# Substitutions in a minibinder against bacterial thymidylate kinase

Target, bacterial thymidylate kinase: MSLFITFEGGEGSGKSTQARALHQRLSSMDIPALLTHEPGGIPLGHEIRRWLKGDRANDKVDVDPLTELLLFNASRAQLVAAVIRPALKRETAVICDRFFHSTIAYQGYGRGLDLDLIEAANNIATQGLRPDLVVLLDIPVGQGLSRKKLKDRFEREELAFHQRVRQGYLEMAKKDPRRWLLIDSSLPKRDIERQIWEEVEQLLPRERKGVENGVEKR

Starting minibinder: RRFRFDFGDFNLDSSHMDRTLRLLVRIFRDMRRDHGDDDADAVLDFVLDFFARFGGDDEVRELIADLL

A model of the two together, with the target as the first chain:
Amino acid sequence: MSLFITFEGGEGSGKSTQARALHQRLSSMDIPALLTHEPGGIPLGHEIRRWLKGDRANDKVDVDPLTELLLFNASRAQLVAAVIRPALKRETAVICDRFFHSTIAYQGYGRGLDLDLIEAANNIATQGLRPDLVVLLDIPVGQGLSRKKLKDRFEREELAFHQRVRQGYLEMAKKDPRRWLLIDSSLPKRDIERQIWEEVEQLLPRERKGVENGVEKR
Amino acid sequence: RRFRFDFGDFNLDSSHMDRTLRLLVRIFRDMRRDHGDDDADAVLDFVLDFFARFGGDDEVRELIADLL
Repeated sequence: MSLFITFEGGEGSGKSTQARALHQRLSSMDIPALLTHEPGGIPLGHEIRRWLKGDRANDKVDVDPLTELLLFNASRAQLVAAVIRPALKRETAVICDRFFHSTIAYQGYGRGLDLDLIEAANNIATQGLRPDLVVLLDIPVGQGLSRKKLKDRFEREELAFHQRVRQGYLEMAKKDPRRWLLIDSSLPKRDIERQIWEEVEQLLPRERKGVENGVEKR
Repeated sequence: RRFRFDFGDFNLDSSHMDRTLRLLVRIFRDMRRDHGDDDADAVLDFVLDFFARFGGDDEVRELIADLL
């Protein structure tokens, strides 16, 4: 039994913090779990990230939306093939900070690329792999952006771009509420962690290690 | 052999596709140099599959071969 969980949300929503907290929680219960992220997570992804984020000083590469889409999906194809699928085959849970839903939100709703094109590219890159749970950390755009000290290329986009991204996430969660967990990320960090755990715990296999404390079940 | 891109209903400029392919190939070459051929296979497979779906198969393969 394998479990694949992704974290999604706009800038400053706390995805990495909550993904690490979930990973630490699973580890503390001796549940094998891998934490990764996009873009990045592997050496190839690191190079692609430099092009996509414009994080280097004087990096003024003008990356058009189609190039953006394809670079994200190239990184994703490698991450899925080299890291995510092998881990899931070993029954290791995978927690991924951003996945193909980020491409729908940013390149689709944000940039205005054709959603059917994006779906086709995502399907090729993932080979049909989908998360069991998508955790959406929702925050008002202005609040999320104010949390960022150093802005990358996406964070420097106009407010309207980020509003379209947020709207895209909310639409995806509304269309598939059984797979999406929508959380108000302005809540205290511990409350967010609790809500995530309540959902994740329901997805865990009914393994004997939790049931073998049944002495009290009398 | 002339290169053509067929995106069906997608409204994509061929000049954007050329820039995108050149950037992808450059990244692919950097990966092979830095990380070996096996690490690059998934990226190459993605590029070939994407452009085969949205471009002519022979034309896409020749373009990629010429750029690599």

Every structure and binding effect described here was predicted by computation, not measured.

## Val43Tyr

Val43 lay in the binder's second helix. Its contacts were unknown, because the starting design had no reliably modelled position on the target. The Val43Tyr mutant was predicted to bind more strongly than the starting design and became the parent, the best design so far.

Tyr43 rested against the target's Leu44 and Ala74. Its large ring probably covered this nonpolar patch more fully than a short valine could.

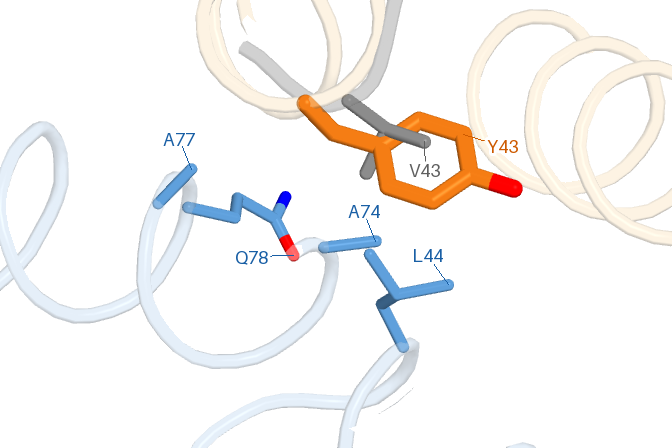
Val43Tyr with target Leu44, Ala74, Ala77 and Gln78, showing the old side chain in gray, the new one in orange and target residues in blue. Dashes in these pictures mark polar contacts in a single prediction; a bond that most other predictions lack is treated as absent in the text.

## Ile27Phe

Ile27, in the binder's first helix, lay against target Leu44. Toward the target, the Ile27Phe mutant was a worse predicted binder than the parent, so isoleucine stayed.

The mutant could not be placed with confidence. Both residues are hydrophobic, which suggested that the size or flat shape of the ring was the difficulty.

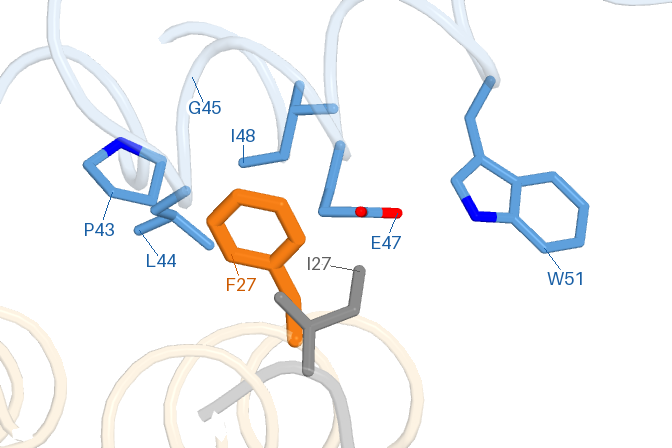
Ile27Phe, overlaid on the parent's pose, with target Leu44, Glu47, Ile48 and Trp51.

## Leu23Phe and Phe50Tyr

Leu23 in the first helix contacted the target's Trp51 and Leu71, while Phe50 in the second met its Leu70, Leu117, Ala121 and Ile124. With both substitutions built in, the binder was expected to be a looser partner, and the parent was retained.

No dependable binding arrangement emerged. Phe23 may have crowded its neighbours, or Tyr50 may have buried a hydroxyl among side chains unable to hydrogen-bond with it. The two effects could not be separated.

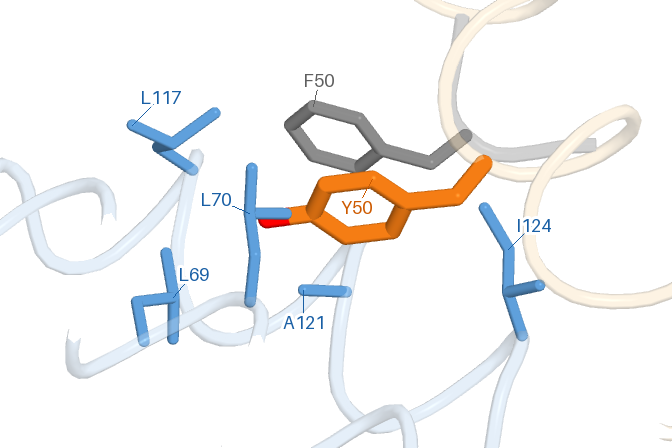
Phe50Tyr, overlaid on the parent's pose, with target Leu70, Leu117, Ala121 and Ile124.

## Met31Ser and Ala42Trp

Met31 in the first helix leaned on target Pro43 and Leu44, and Ala42 in the second grazed target Gln78 and Ala81. Predicted binding after the paired substitutions was reduced, and neither was kept.

The modelled complex was again uncertain. Serine removed a long nonpolar side chain, whereas tryptophan added bulk where the helix came close to the target. Either could have been responsible.

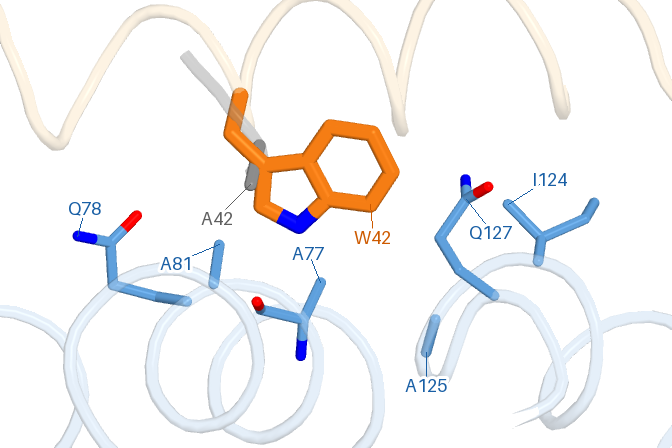
Ala42Trp with target Ala77, Gln78, Ala81 and Ile124.

## Asp45Arg

Asp45, in the second helix, made no consistent contact with the target. The Asp45Arg mutant was predicted to show far stronger binding than the parent and replaced it.

Arg45 had no consistent contact either. Elsewhere, binder Leu24 gained contact with target Leu70, and binder Ala42 settled against target Gln78 with a backbone hydrogen bond, although binder Phe54 left target Leu117. The effect was presumably indirect: reversing one charge in an aspartate-rich stretch may have eased repulsion within the binder and steadied the helix.

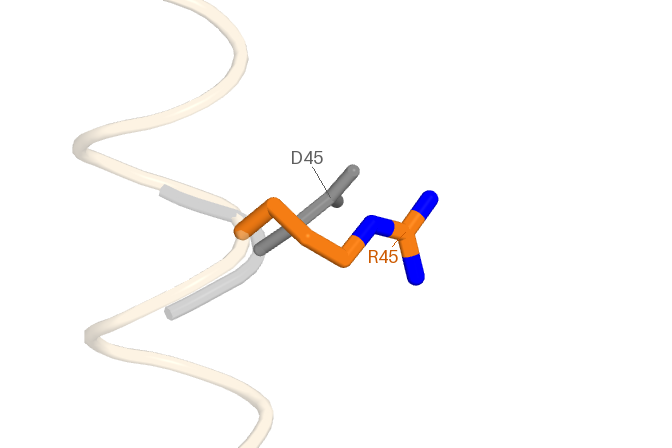
Asp45Arg, with no target residue near enough to be drawn.

## Phe46Trp

Phe46, in the second helix, was surrounded by the target's Leu70, Asn73, Ala74, Ala77, Ala121, Ile124 and Ala125. The Phe46Trp mutant was computed to be a far worse binder than the parent and was discarded.

It had no trustworthy position on the target. The alanine-lined pocket probably accommodated a phenyl ring closely, leaving too little room for an indole.

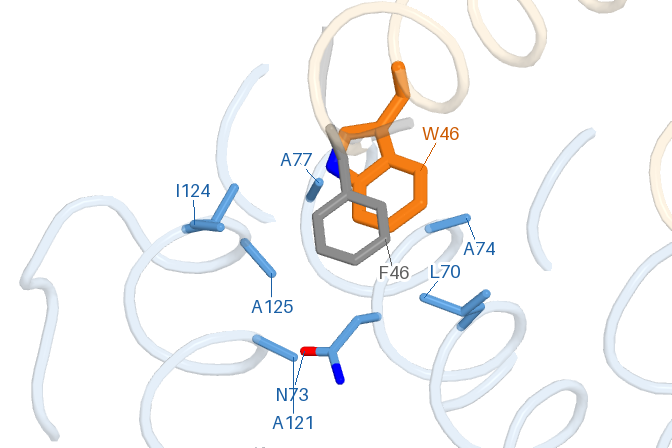
Phe46Trp with target Leu70, Asn73, Ala74, Ala77, Ala121, Ile124 and Ala125.

## Tyr43Ile

In this parent, Tyr43 contacted target Leu44, Ile48 and Ala74 and formed a backbone hydrogen bond with target Gln78. Introducing Tyr43Ile made the binder a looser predicted partner, so tyrosine remained.

Ile43 kept only the contact with Leu44. The first helix made new contacts, including a hydrogen bond from Thr20 to target Asp64, but lost others, and binder Asp39 gave up its backbone bond to Gln78. Isoleucine apparently lacked the reach to span the patch.

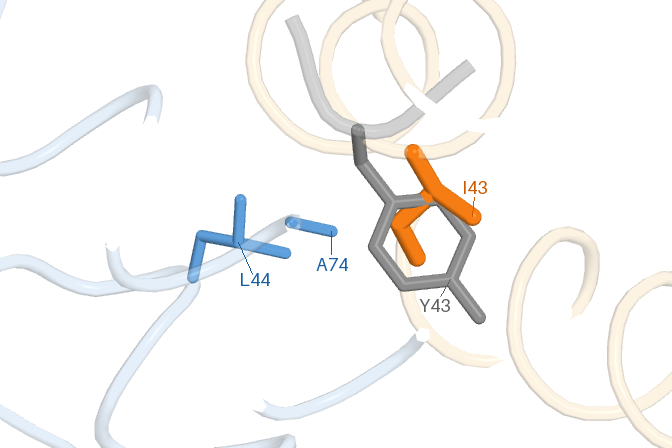
Tyr43Ile with target Leu44 and Ala74, the parent overlaid on the mutant's pose.

## His16Asn and Tyr43Ile

His16, in the first helix, hydrogen-bonded to target Asp64 and lay against both it and Leu66. Its replacement was combined with Tyr43Ile, at the ring spanning target Leu44, Ile48 and Ala74. Modelled binding after these substitutions was greatly reduced, and the parent stood.

Asn16 only brushed Asp64. Ile43 touched Leu44 and Ala74, but the backbone bonds from binder residues 39, 42 and 43 to target Gln78 disappeared. Because the loss exceeded that from Tyr43Ile alone, His16 probably contributed in its own right, with a ring that could both pack and hydrogen-bond.

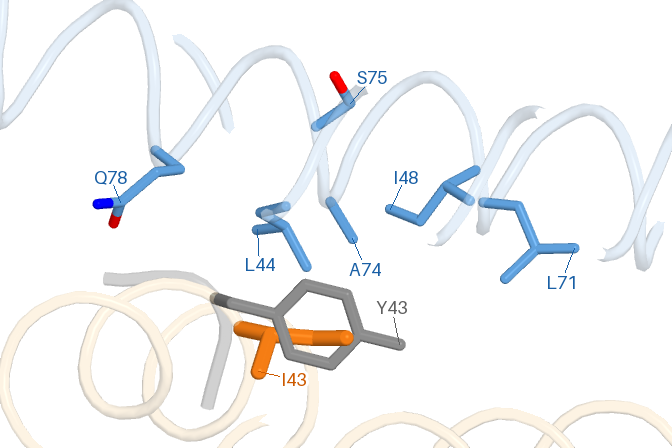
Tyr43Ile in the double mutant, with target Leu44, Ile48, Ala74 and Gln78.

## Leu24Lys and Phe51Tyr

Leu24 in the first helix contacted target Leu70 and Leu71, and Phe51 in the second also met Leu70. The double mutant was expected to show far weaker binding than the parent and was not carried forward.

Its placement was unreliable. Both substitutions brought polar groups to a leucine surface. Burying the lysine's charge seemed the costlier change, but neither was tested alone.

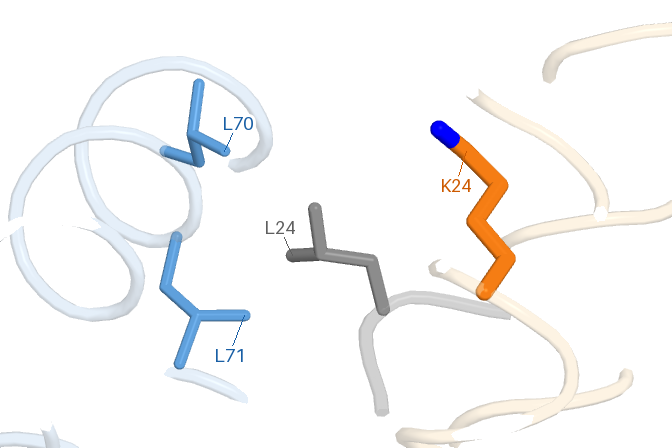
Leu24Lys with target Leu70 and Leu71.

## Asp39Gly and Asp41Asn

Asp39 and Asp41, early in the second helix, each formed a backbone hydrogen bond with target Gln78. The mutant carrying Asp39Gly and Asp41Asn was a better predicted binder and became the parent.

Gly39 preserved its bond, Asn41 barely reached Gln78, and binder Ala42 gained contact with target Ala77. Backbone bonding need not depend on a particular side chain, and shedding negative charge may have relieved repulsion in this acidic stretch. Neither substitution could be credited separately.

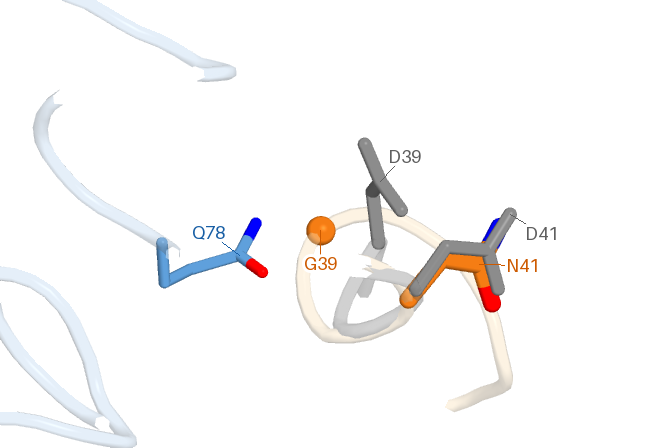
Asp39Gly and Asp41Asn with target Gln78.

## Leu12Tyr

Leu12, in a binder loop, rested on target Leu117. With Leu12Tyr introduced, the binder was predicted to be an essentially unchanged partner, and the parent was kept.

Tyr12 contacted target Leu66 instead, while binder His16 lost its contact there and binder Phe10 left target Asp114 and Asp116. The loop seemed to trade one set of contacts for another of similar value.

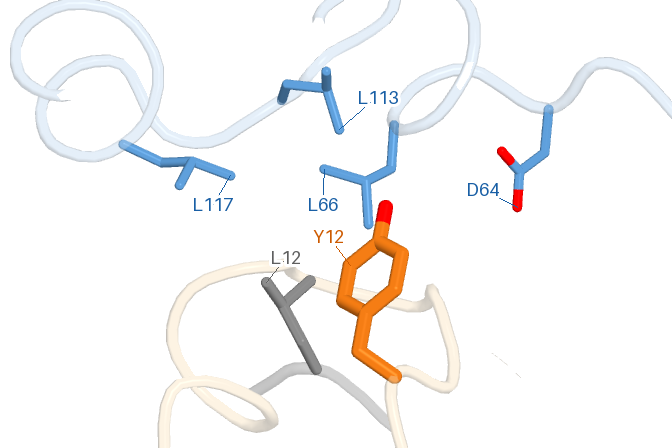
Leu12Tyr with target Asp64, Leu66, Leu113 and Leu117.

## Ala40Thr and Asn41Ala

Ala40 and Asn41, in the second helix, both made only glancing contact with target Gln78. Computed binding after Ala40Thr and Asn41Ala was improved, and this mutant became the parent.

Thr40 lightly touched target Leu44 and Gln78, and Ala41 formed a backbone bond with Gln78 as binder Gly39 lost its own. Binder Thr20 and His35 gained contact with target Leu66 and Leu44, respectively, although binder Asp34 approached the like-charged target Glu47. Alanine's preference for helices may have helped seat this segment, but its share of the gain was unknown.

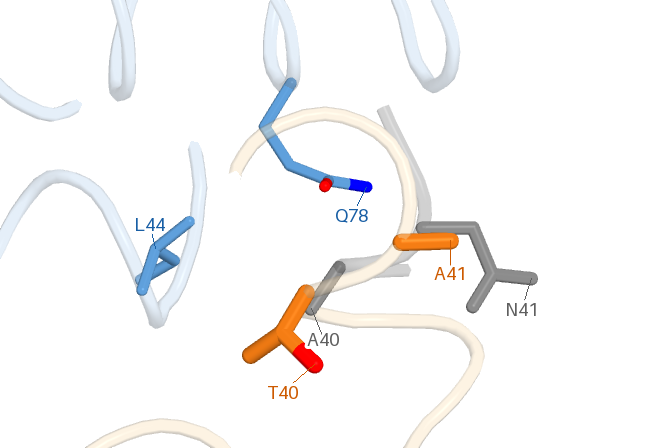
Ala40Thr and Asn41Ala with target Leu44 and Gln78.

## His35Phe and Val47Phe

His35 in the first helix lay on target Pro43 and Leu44, whereas Val47 in the second had no persistent target contact. The double phenylalanine mutant was predicted to bind far more weakly than the parent and was set aside.

Phe35 kept the histidine's contacts and added target Glu47, and Phe47 reached target Leu70 and Ala74. Binder Phe10 and His16, however, lost touch with target Asp116 and Leu66, respectively. The contacts did not readily explain so large a loss, though the added bulk may have disturbed the overall fit.

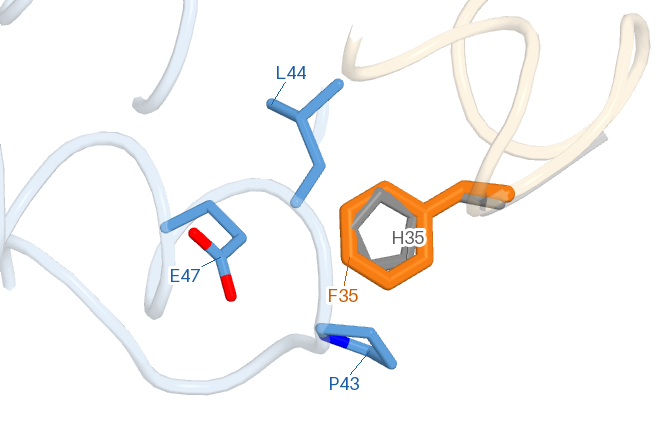
His35Phe with target Pro43, Leu44 and Glu47.

## Tyr43Val and Asp49Gln

In the second helix, Tyr43 still covered target Leu44, Ile48 and Ala74 and bonded to Gln78, while Asp49 skimmed target Ile124. The mutant with Tyr43Val and Asp49Gln was a far worse binder by prediction, so the parent remained.

Gln49 packed against Ile124, but Val43 lost the Ile48 contact and the backbone bond, and binder His35 left target Leu44. The smaller residue at position 43 was a plausible cause, although this pair could not establish it.

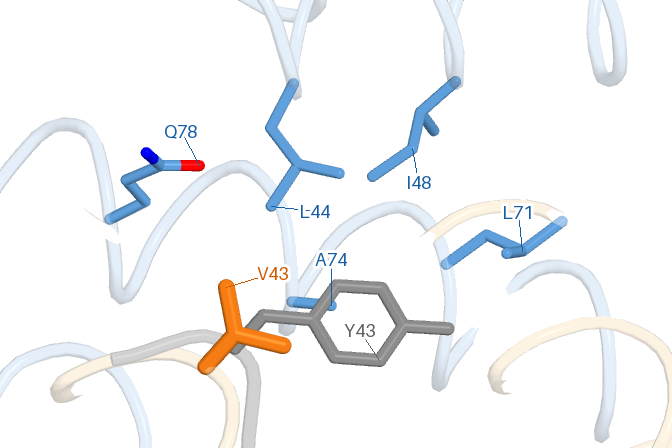
Tyr43Val in the double mutant, with target Leu44, Ile48, Ala74 and Gln78.

## Tyr43Val

Tyr43, with the same contacts, was next replaced alone. Tyr43Val was expected to make the binder a far looser partner and was not adopted.

Val43 again touched only target Leu44 and Ala74. Binder His16 lost its hydrogen bond to target Asp64, and binder Asp38 its backbone bond to target Gln78. Valine thus sufficed for a large predicted loss without Asp49Gln, suggesting that the tyrosine helped position both helices.

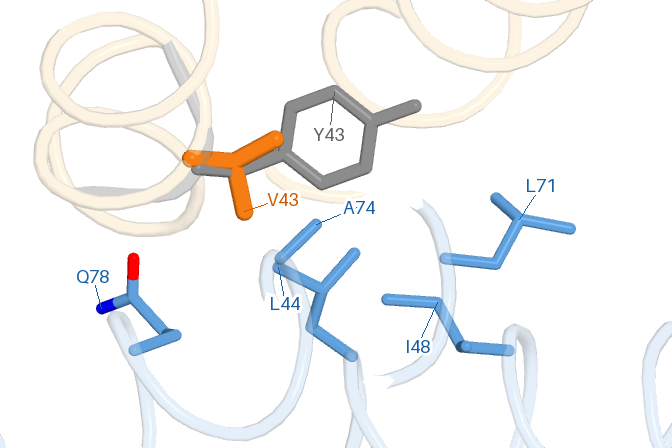
Tyr43Val alone, with target Leu44, Ile48, Ala74 and Gln78.

## The resulting design

The best design overall differed from the start by Asp39Gly, Ala40Thr, Asp41Ala (by way of asparagine), Val43Tyr and Asp45Arg. It was predicted to bind far better, through a confidently modelled interface in which Arg45 now touched target Gln127.

Final sequence: RRFRFDFGDFNLDSSHMDRTLRLLVRIFRDMRRDHGDDGTAAYLRFVLDFFARFGGDDEVRELIADLL

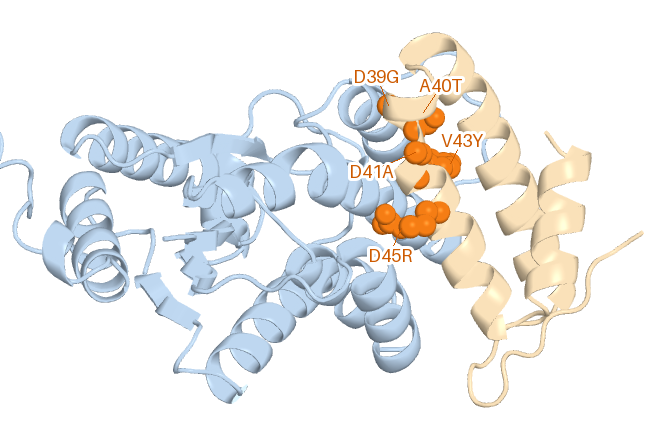
The final complex, with the target in pale blue, the binder in pale orange and side chains differing from the start as orange spheres.

## What the predictions favored at this target

The predictions favored closely fitted aromatic residues on the binder's second helix. Position 43 preferred tyrosine to valine or isoleucine across target Leu44, Ile48 and Ala74, and position 46 preferred phenylalanine to tryptophan between target Leu70, Ala74 and Ile124. Phe50, Phe51 and Phe54 extended the nonpolar face over target Leu70 and Leu117.

On the first helix, the best design kept aliphatic Leu24 and Ile27 against target Leu71, Met31 against target Leu44, and His16 bonded to target Asp64. Around binder residues 39 to 45, fewer acidic side chains were favored, along with backbone hydrogen bonds to target Gln78. Loop position 12 tolerated leucine or tyrosine.

The changes to avoid were shrinking residue 43 and enlarging residues 27 or 46. Paired substitutions also argued, less conclusively, against polar groups on the nonpolar face and extra rings introduced merely to add contacts.